# Minibinder variants against a bacterial Rrf2 family regulator

The target is a bacterial Rrf2 family transcriptional regulator.

Target sequence: MRLSAKADYACLAMLELAATMDATQPTRIKAIADTHQIPQRFLVQILLQLKTSGLVKSVRGASGGYNLARKPENISIADVIRAVDDRALAAPEDTNFQTSSSIVNALSKTWKQVHTEQLRILEKLSLAEILRRANAENVSSYQI

Starting binder sequence: NSPEAIANQPLDQDWVDKVEDLHEQAIRMGNKALVKRILDAVMFNPGSPEDREQEIKKMVEAA

Predicted structure:
Amino acid sequence: MRLSAKADYACLAMLELAATMDATQPTRIKAIADTHQIPQRFLVQILLQLKTSGLVKSVRGASGGYNLARKPENISIADVIRAVDDRALAAPEDTNFQTSSSIVNALSKTWKQVHTEQLRILEKLSLAEILRRANAENVSSYQI
Amino acid sequence: NSPEAIANQPLDQDWVDKVEDLHEQAIRMGNKALVKRILDAVMFNPGSPEDREQEIKKMVEAA
Repeated sequence: MRLSAKADYACLAMLELAATMDATQPTRIKAIADTHQIPQRFLVQILLQLKTSGLVKSVRGASGGYNLARKPENISIADVIRAVDDRALAAPEDTNFQTSSSIVNALSKTWKQVHTEQLRILEKLSLAEILRRANAENVSSYQI
Repeated sequence: NSPEAIANQPLDQDWVDKVEDLHEQAIRMGNKALVKRILDAVMFNPGSPEDREQEIKKMVEAA
């Protein structure tokens, strides 16, 4: 499995929304884009897809922006990836091999096992957990 | 010209609000083709506010 730049930007956008969740105002698109160096039009496309998937809500008007639609502890990295790339986490459907043998079968089973473990990791990694790790890293940097 | 150059163009908030409205309408209609066209158009619609309005109308008419 290889994650796209779009998936990376989507995760950054969602983590920024999670980090600003307690603010009194919705988070503005420009703030997300500037903080994480995300191309602004690309971010608009990403936010529309996240909204379609029920991960974010938009607020219109001069004081508008975006908020998470669920608590950060209830949104996994897998949820975000699927929202912007619905095939990225799909199980291997078939082999790329034209023949079947004990070697091909063993290799195919290995790839399915690798995919299963990757999905397990991504499904268990919540936005809240990643923010918790980021905060711990900031404390370590200041103590040096 | 390139997708990266188009993606870096400054935001027009009035345009973003109109795209959000059209996108919500397309979702309510269950019009998956219009949803995809709106998502694609966001990446490839430089030009003036008036040109953007006209392109959005064309997207609705084509769906």

All structures and outcomes here are computed predictions, and none has been measured.

## The binder's first and second helices

The first step applies p.Ala7Tyr + p.Glu24Trp to the binder. Ala7, in helix 1, makes backbone-to-backbone hydrogen bonds with target Gln40 and Arg41, while Glu24, in helix 2, forms salt bridges with target Lys51 and Arg60. The modelled interface holds level, so the starting design remains the incumbent, the best design so far and the base for the next step. Tyr7 lies against target Arg41, and Trp24 finds no steady partner. The salt bridges may be dispensable, although the mutations could also offset each other.

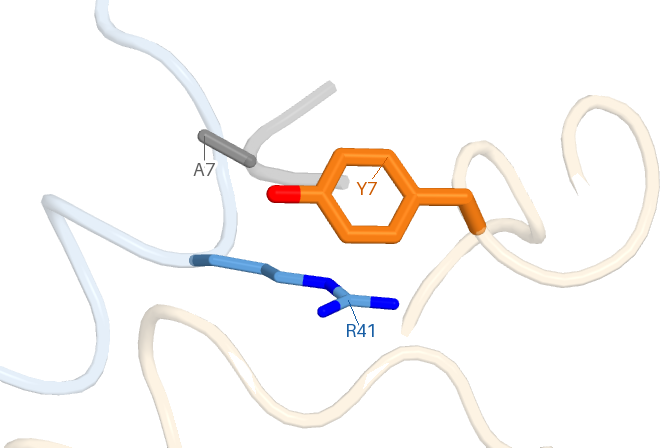
p.Ala7Tyr beside target Arg41, with the old binder laid onto the new pose, the old side chain gray, the new one orange and the target blue. These views use one predicted model apiece and draw its polar contacts as dashes; only those that persist from model to model count as bonds in the text.

Next comes p.His23Asn. This helix 2 histidine rests on target Leu48 and hydrogen-bonds to target Thr52. The swap is predicted to be harmless, but it is not kept. Asn23 retains the Leu48 contact and loses the hydrogen bond, which suggests that the bond contributes little.

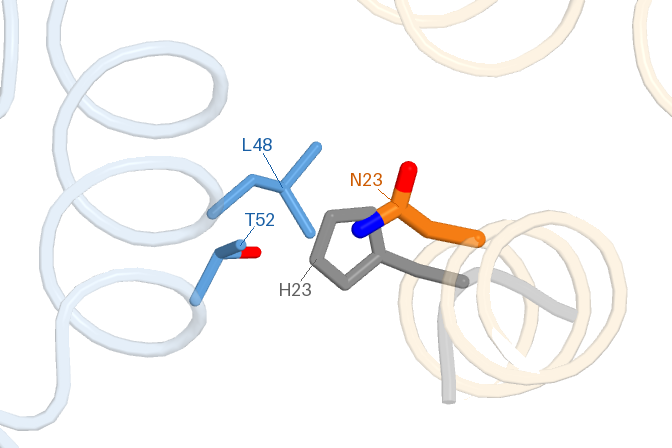
p.His23Asn with target Leu48 and Thr52.

With p.His23Ser, the same histidine beside target Leu48 and Thr52 gives way to a still smaller polar residue. Predicted affinity falls. The binder cannot be placed reliably, so there are no new contacts to read. One inference fits both substitutions: asparagine is long enough to cover Leu48, and serine may not be.

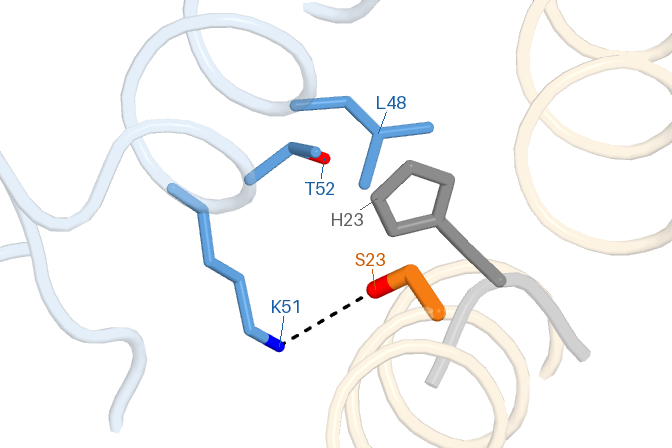
p.His23Ser with target Leu48, Lys51 and Thr52.

## Helix 3 at target Phe42, and the interface rim

In p.Ile27Leu + p.Met43Tyr, the original Ile27 of helix 2 only grazes target Thr52, while Met43 of helix 3 lies against target Phe42 and Gln45. Predicted affinity hardly moves, and the incumbent stays. Leu27 settles onto Thr52, and Tyr43 contacts target Arg41 and Phe42, with its backbone hydrogen-bonded to Arg41. New contacts evidently do not guarantee a better prediction.

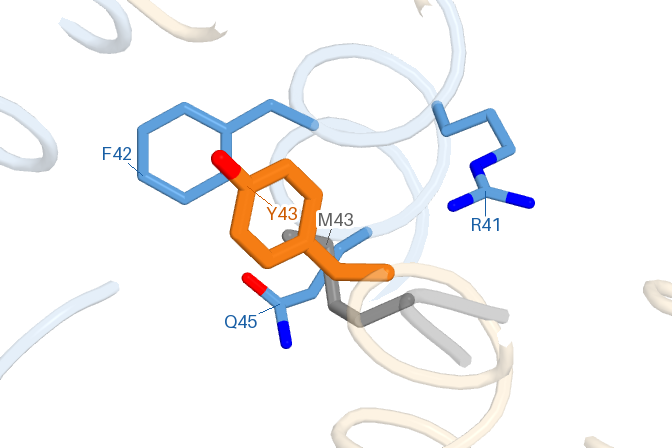
p.Met43Tyr with target Arg41, Phe42 and Gln45.

The step p.Asn8Ile + p.Met43Ala shortens that same methionine and replaces a helix 1 asparagine that brushes target Pro39. The modelled interface improves, and both mutations enter the incumbent. Ile8 has no lasting target contact. Ala43 still reaches target Phe42 and Gln45 and gains a backbone hydrogen bond to target Arg41, while binder Ala7 loses its backbone bonds to the target. A small side chain may let helix 3 sit closer, but neither mutation is tested alone. The tyrosine variant makes the same new bond without benefit, so that bond is an incomplete explanation.

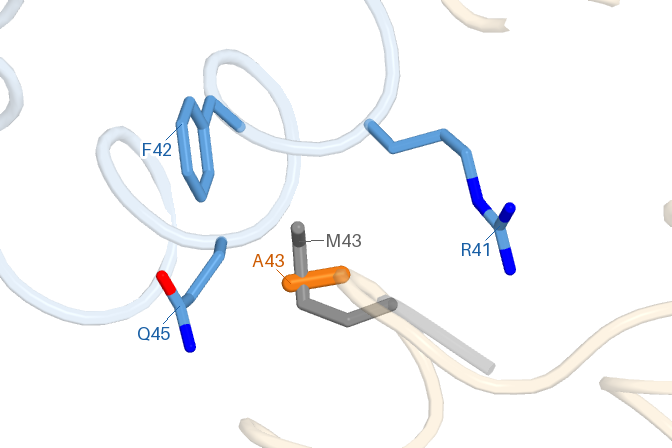
p.Met43Ala with target Arg41, Phe42 and Gln45.

Back in helix 1, p.Ala5Gly removes a methyl group that has no consistent contact with the target. It is predicted to be harmless and is left behind. Glycine makes no steady contact either, as expected for a position outside the interface.

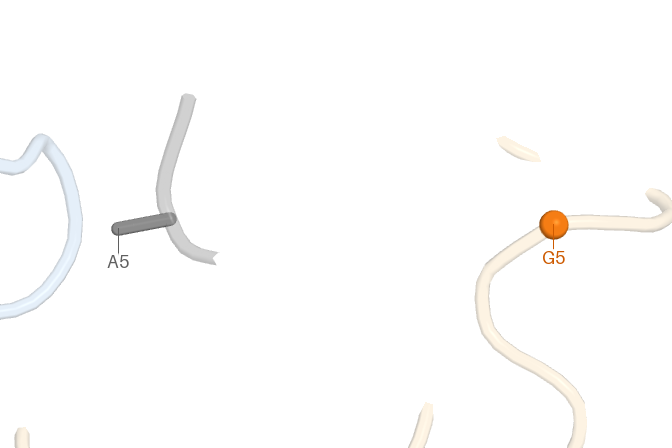
p.Ala5Gly, with the old binder laid onto the new pose and no target residue near enough to draw.

The same non-contacting alanine grows larger in p.Ala5Leu. The modelled interface deteriorates. Leu5 also has no steady target partner, so the contacts do not explain the loss.

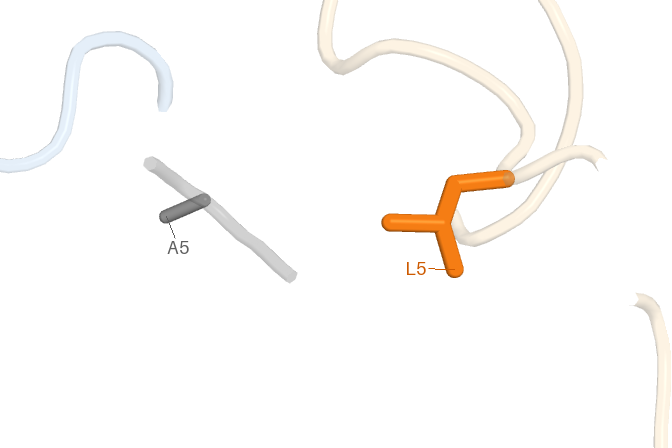
p.Ala5Leu, with the old binder superimposed on the new pose and no target residue within drawing range.

## Around target Arg41

The pair p.Ile8Met + p.Arg52Gly changes one binder residue without a steady contact and another, Arg52 in helix 4, that presses against target Arg41, positive charge beside positive charge. Predicted affinity is essentially unchanged, and neither mutation is retained. Neither new residue engages the target, and the backbone of binder Asn45 loses its hydrogen bond to Arg41. Any relief from repulsion might be cancelled by glycine's tendency to loosen helices, or by the change at position 8.

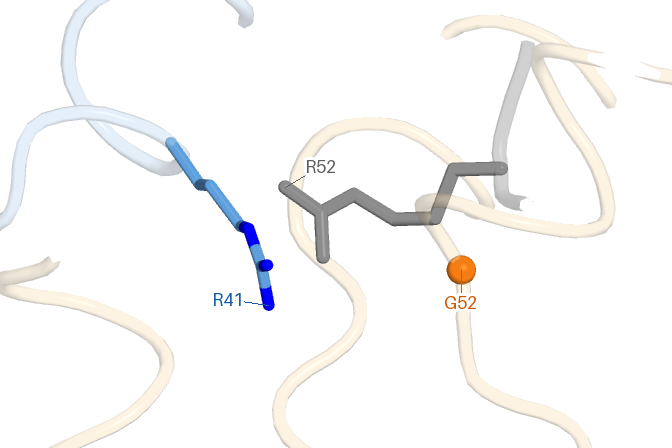
p.Arg52Gly with target Arg41.

Binder Asn45, the loop residue whose backbone bonds to target Arg41, is itself replaced in p.Asn45Tyr. This mutation is predicted to be helpful and joins the incumbent. Tyr45 makes the same backbone bond and nothing new, leaving the gain unexplained by contacts. An effect on the shape of the loop is possible.

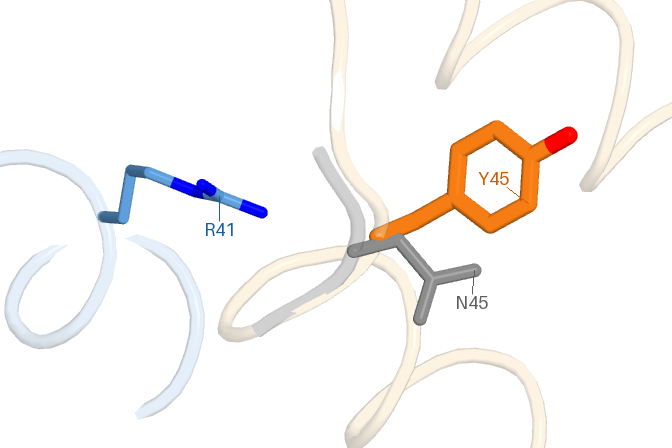
p.Asn45Tyr with target Arg41.

In p.Pro10Tyr + p.Ala41Glu, both original residues make only glancing contact, loop residue Pro10 with target Gln40 and helix 3 residue Ala41 with target Arg41. Predicted affinity falls sharply. Tyr10 still only skims Gln40, and Glu41 forms no steady contact, despite carrying the charge opposite to arginine. Target Arg41 loses its hydrogen bonds to the backbone of binder Val42 and Ala43, along with its packing against binder Arg52. The seat for Arg41 seems to be disturbed, though either mutation could be responsible.

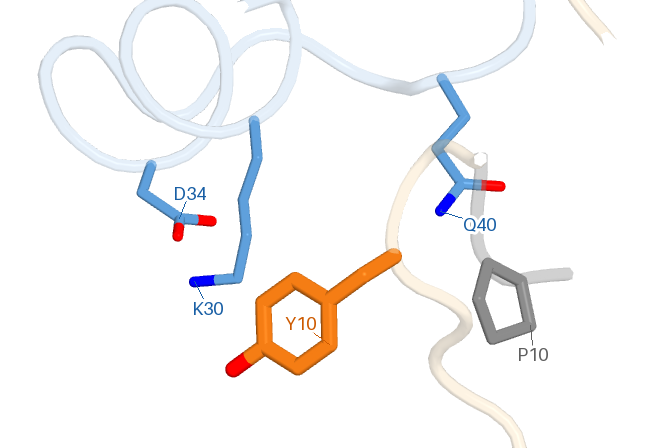
p.Pro10Tyr with target Lys30, Asp34 and Gln40.

With p.Arg52Ala, the binder arginine lying against target Arg41 is changed on its own. The modelled interface improves greatly, making this the new incumbent. Ala52 just brushes Arg41. Binder Leu11 now packs against that arginine, and binder Glu20 against target Lys51 and Arg60, although binder Ala43 gives up its backbone bond. The likely benefit is removal of charge repulsion by a residue that also supports the helix. That would fit the lack of gain with glycine, bearing in mind that the glycine variant carries a second mutation.

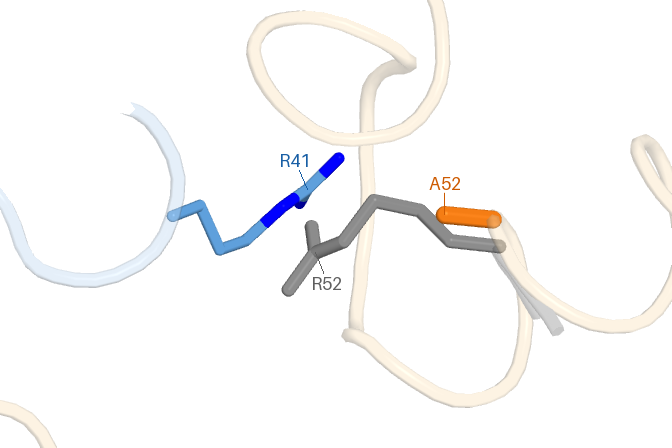
p.Arg52Ala with target Arg41.

## The central contacts and their flanks

The step p.Glu20Arg + p.Val42Asn alters both central helices. Binder Glu20 forms salt bridges with target Lys51 and Arg60, hydrogen-bonds to Ser58 and leans on Leu48. Binder Val42 nestles against target Val44, Gln45 and Leu48, with its backbone bonded to Arg41. The combination is predicted to be very harmful. The binder adopts a different pose, in which Arg20 lies by target Arg2, Leu3 and Ala5 and pairs with Asp8, while Asn42 has no stable partner. Reversing a charge at a basic patch and making a hydrophobic contact polar could each undermine the original site, and this step cannot separate them.

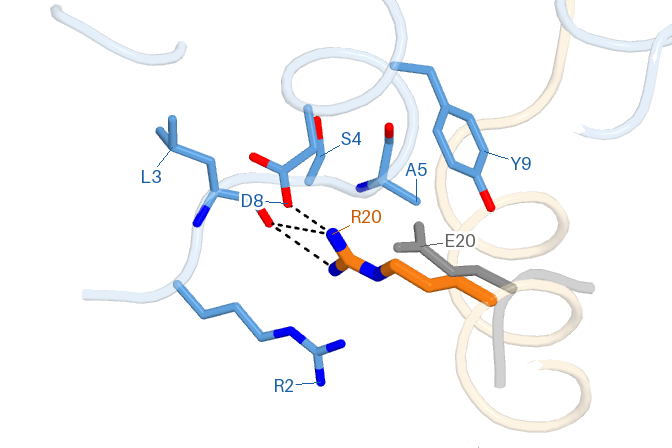
p.Glu20Arg with target Arg2, Leu3, Ser4, Ala5, Asp8 and Tyr9, the old binder laid onto the new pose.

In the loop after helix 1, p.Gln9Thr replaces a glutamine in marginal contact with target Gln40. Predicted affinity stays about level, so the incumbent stands. Thr9 is just as marginal, and binder Ile27 loses a contact with target Thr52 at no apparent cost.

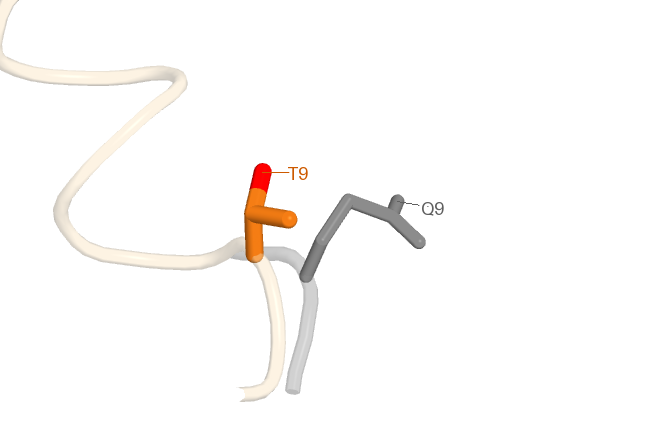
p.Gln9Thr, with no target residue close enough to show.

The mutation p.Leu39Phe enlarges a helix 3 residue that fits against target Gln45, Leu48 and Gln49 and bonds to Gln45 through its backbone. The modelled interface deteriorates badly. Phe39 keeps all those partners, and binder His23 gains a hydrogen bond to target Thr52. However, binder Glu20 loses its salt bridge with target Arg60, its bond to Ser58 and its packing against Lys51. The bulkier ring probably shifts how the helices sit, so the cost appears away from the mutated residue.

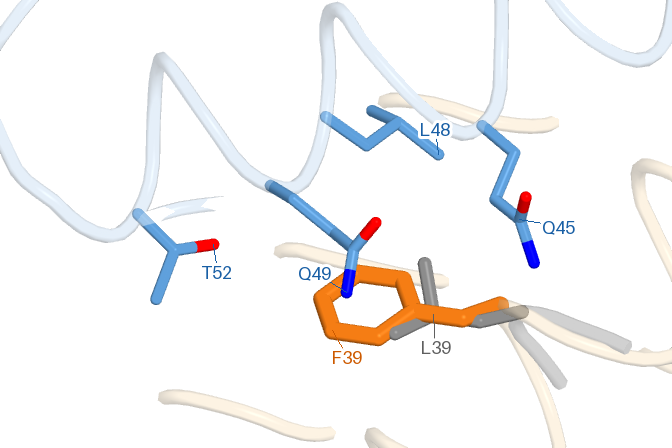
p.Leu39Phe with target Gln45, Leu48, Gln49 and Thr52.

A charge reversal, p.Glu24Lys, replaces the helix 2 glutamate that pairs with target Lys51 and Arg60 alongside binder Glu20. It is predicted to be harmless, though it is not adopted. Lys24 makes no lasting contact, Glu20 loses some packing and its Arg60 salt bridge, and binder Gln13 meets target Gly61. As with tryptophan, position 24 looks tolerant. The result also suggests that losing the Glu20 bridge to Arg60 cannot alone account for the phenylalanine penalty.

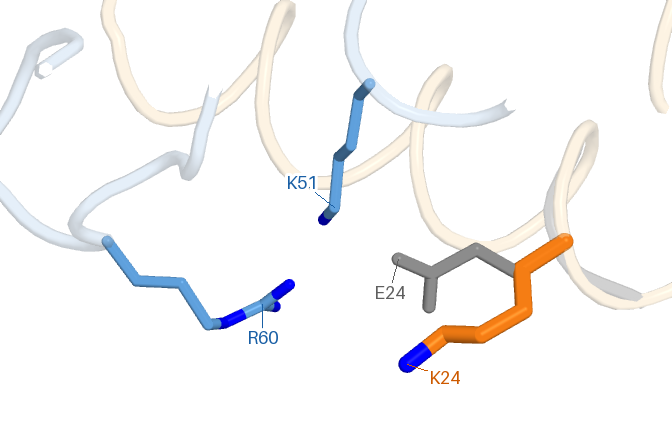
p.Glu24Lys with target Lys51 and Arg60.

Both glutamates facing target Lys51 and Arg60 change in p.Glu20Asp + p.Glu24Val. The modelled interface is about as good as before, and the incumbent is unchanged. Asp20 still touches target Leu48 and forms a salt bridge with Lys51, Val24 has no steady contact, and binder Val16 picks up target Val44. An acid at position 20 that reaches Lys51 may be enough here.

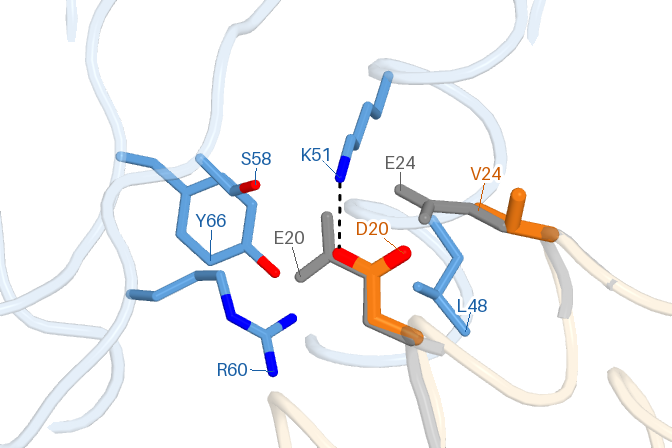
p.Glu20Asp + p.Glu24Val with target Leu48, Lys51, Ser58, Arg60 and Tyr66.

## The edge at target Gln40 and Arg41

The mutation p.Leu11Val shortens a loop residue that lies against target Gln40 and Arg41 and bonds to Gln40 through its backbone. Predicted affinity holds steady, and leucine stays. Val11 keeps the bond and the Arg41 contact. Binder Ala7 regains its backbone bonds to both target residues and binder Ile8 meets target Pro39, perhaps making up for the lost packing against Gln40.

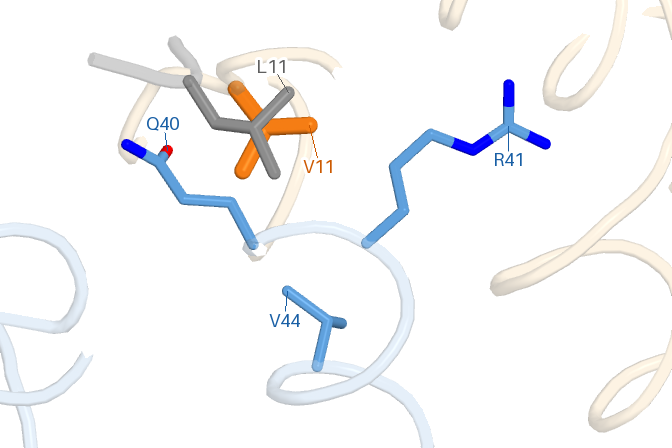
p.Leu11Val with target Gln40, Arg41 and Val44.

In helix 4, p.Pro49Glu puts an acid in place of a proline that scarcely reaches target Arg41. The change is predicted to be neutral and is not carried forward. Glu49 rests against Arg41 without forming a salt bridge, which may be why the complementary charge brings no gain.

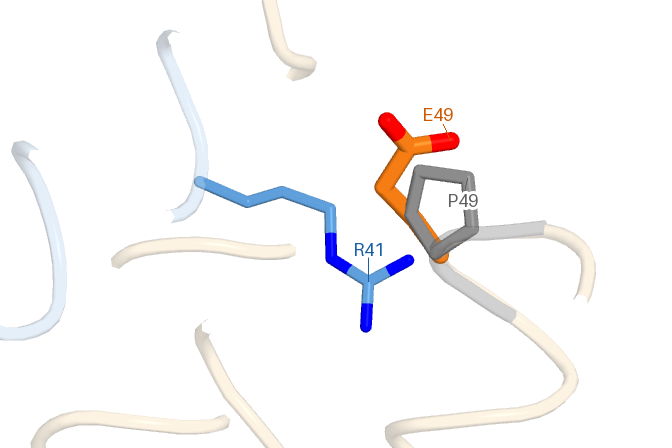
p.Pro49Glu with target Arg41.

The pair p.Leu11Tyr + p.Ala41Ser changes the leucine on target Gln40 and Arg41, together with an alanine whose backbone now bonds to Arg41. Predicted affinity falls. Tyr11 touches both target residues but loses the backbone bond to Gln40, whereas Ser41 keeps its own bond. Since valine preserves the Gln40 bond and is tolerated, a large ring may displace the loop. Serine could also contribute, as it favors helices less than alanine does.

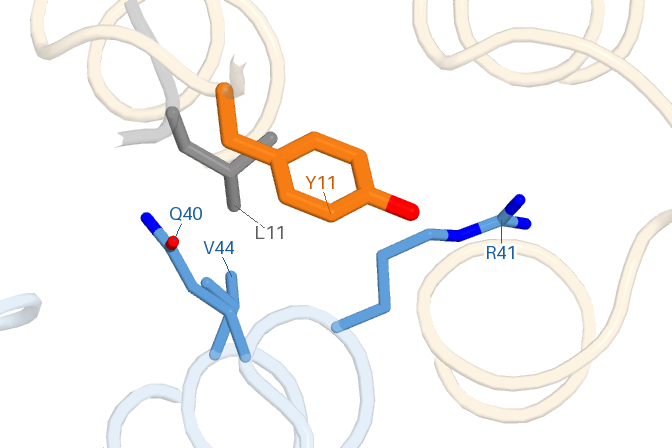
p.Leu11Tyr with target Gln40, Arg41 and Val44.

## The whole interface

The best design overall carries p.Asn8Ile + p.Met43Ala + p.Asn45Tyr + p.Arg52Ala. Its interface is modelled with confidence and is predicted to be far better than that of the starting binder.

Final binder sequence: NSPEAIAIQPLDQDWVDKVEDLHEQAIRMGNKALVKRILDAVAFYPGSPEDAEQEIKKMVEAA

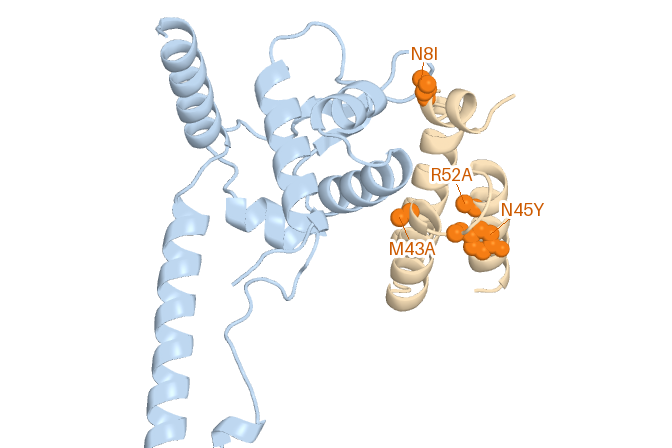
The final complex, with the target pale blue, the binder pale orange and side chains that differ from the start as orange spheres.

The predictions favor a compact aliphatic center, with binder Leu39 and Val42 against the target helix that carries Val44, Gln45, Leu48 and Gln49. Phenylalanine at binder position 39 is strongly disfavored. On helix 2, they favor glutamate or aspartate at position 20, facing target Lys51, and a residue at 23 long enough to reach target Leu48, such as histidine or asparagine. Position 24 accepts varied side chains despite its salt bridges, but arginine at 20 combined with asparagine at 42 loses the modelled pose.

Target Arg41 is held largely by the binder's backbone, at Ala41, Val42, Tyr45 and Gly47. Around it, the predictions most clearly favor alanine over arginine at binder position 52, followed by tyrosine at 45. Alanine at 43 is supported only together with isoleucine at 8. Leucine or valine suits position 11, preserving the backbone bond to target Gln40. Keeping binder Pro10 and Ala41 and avoiding tyrosine at 11 is the cautious choice, although the evidence there comes only from paired mutations.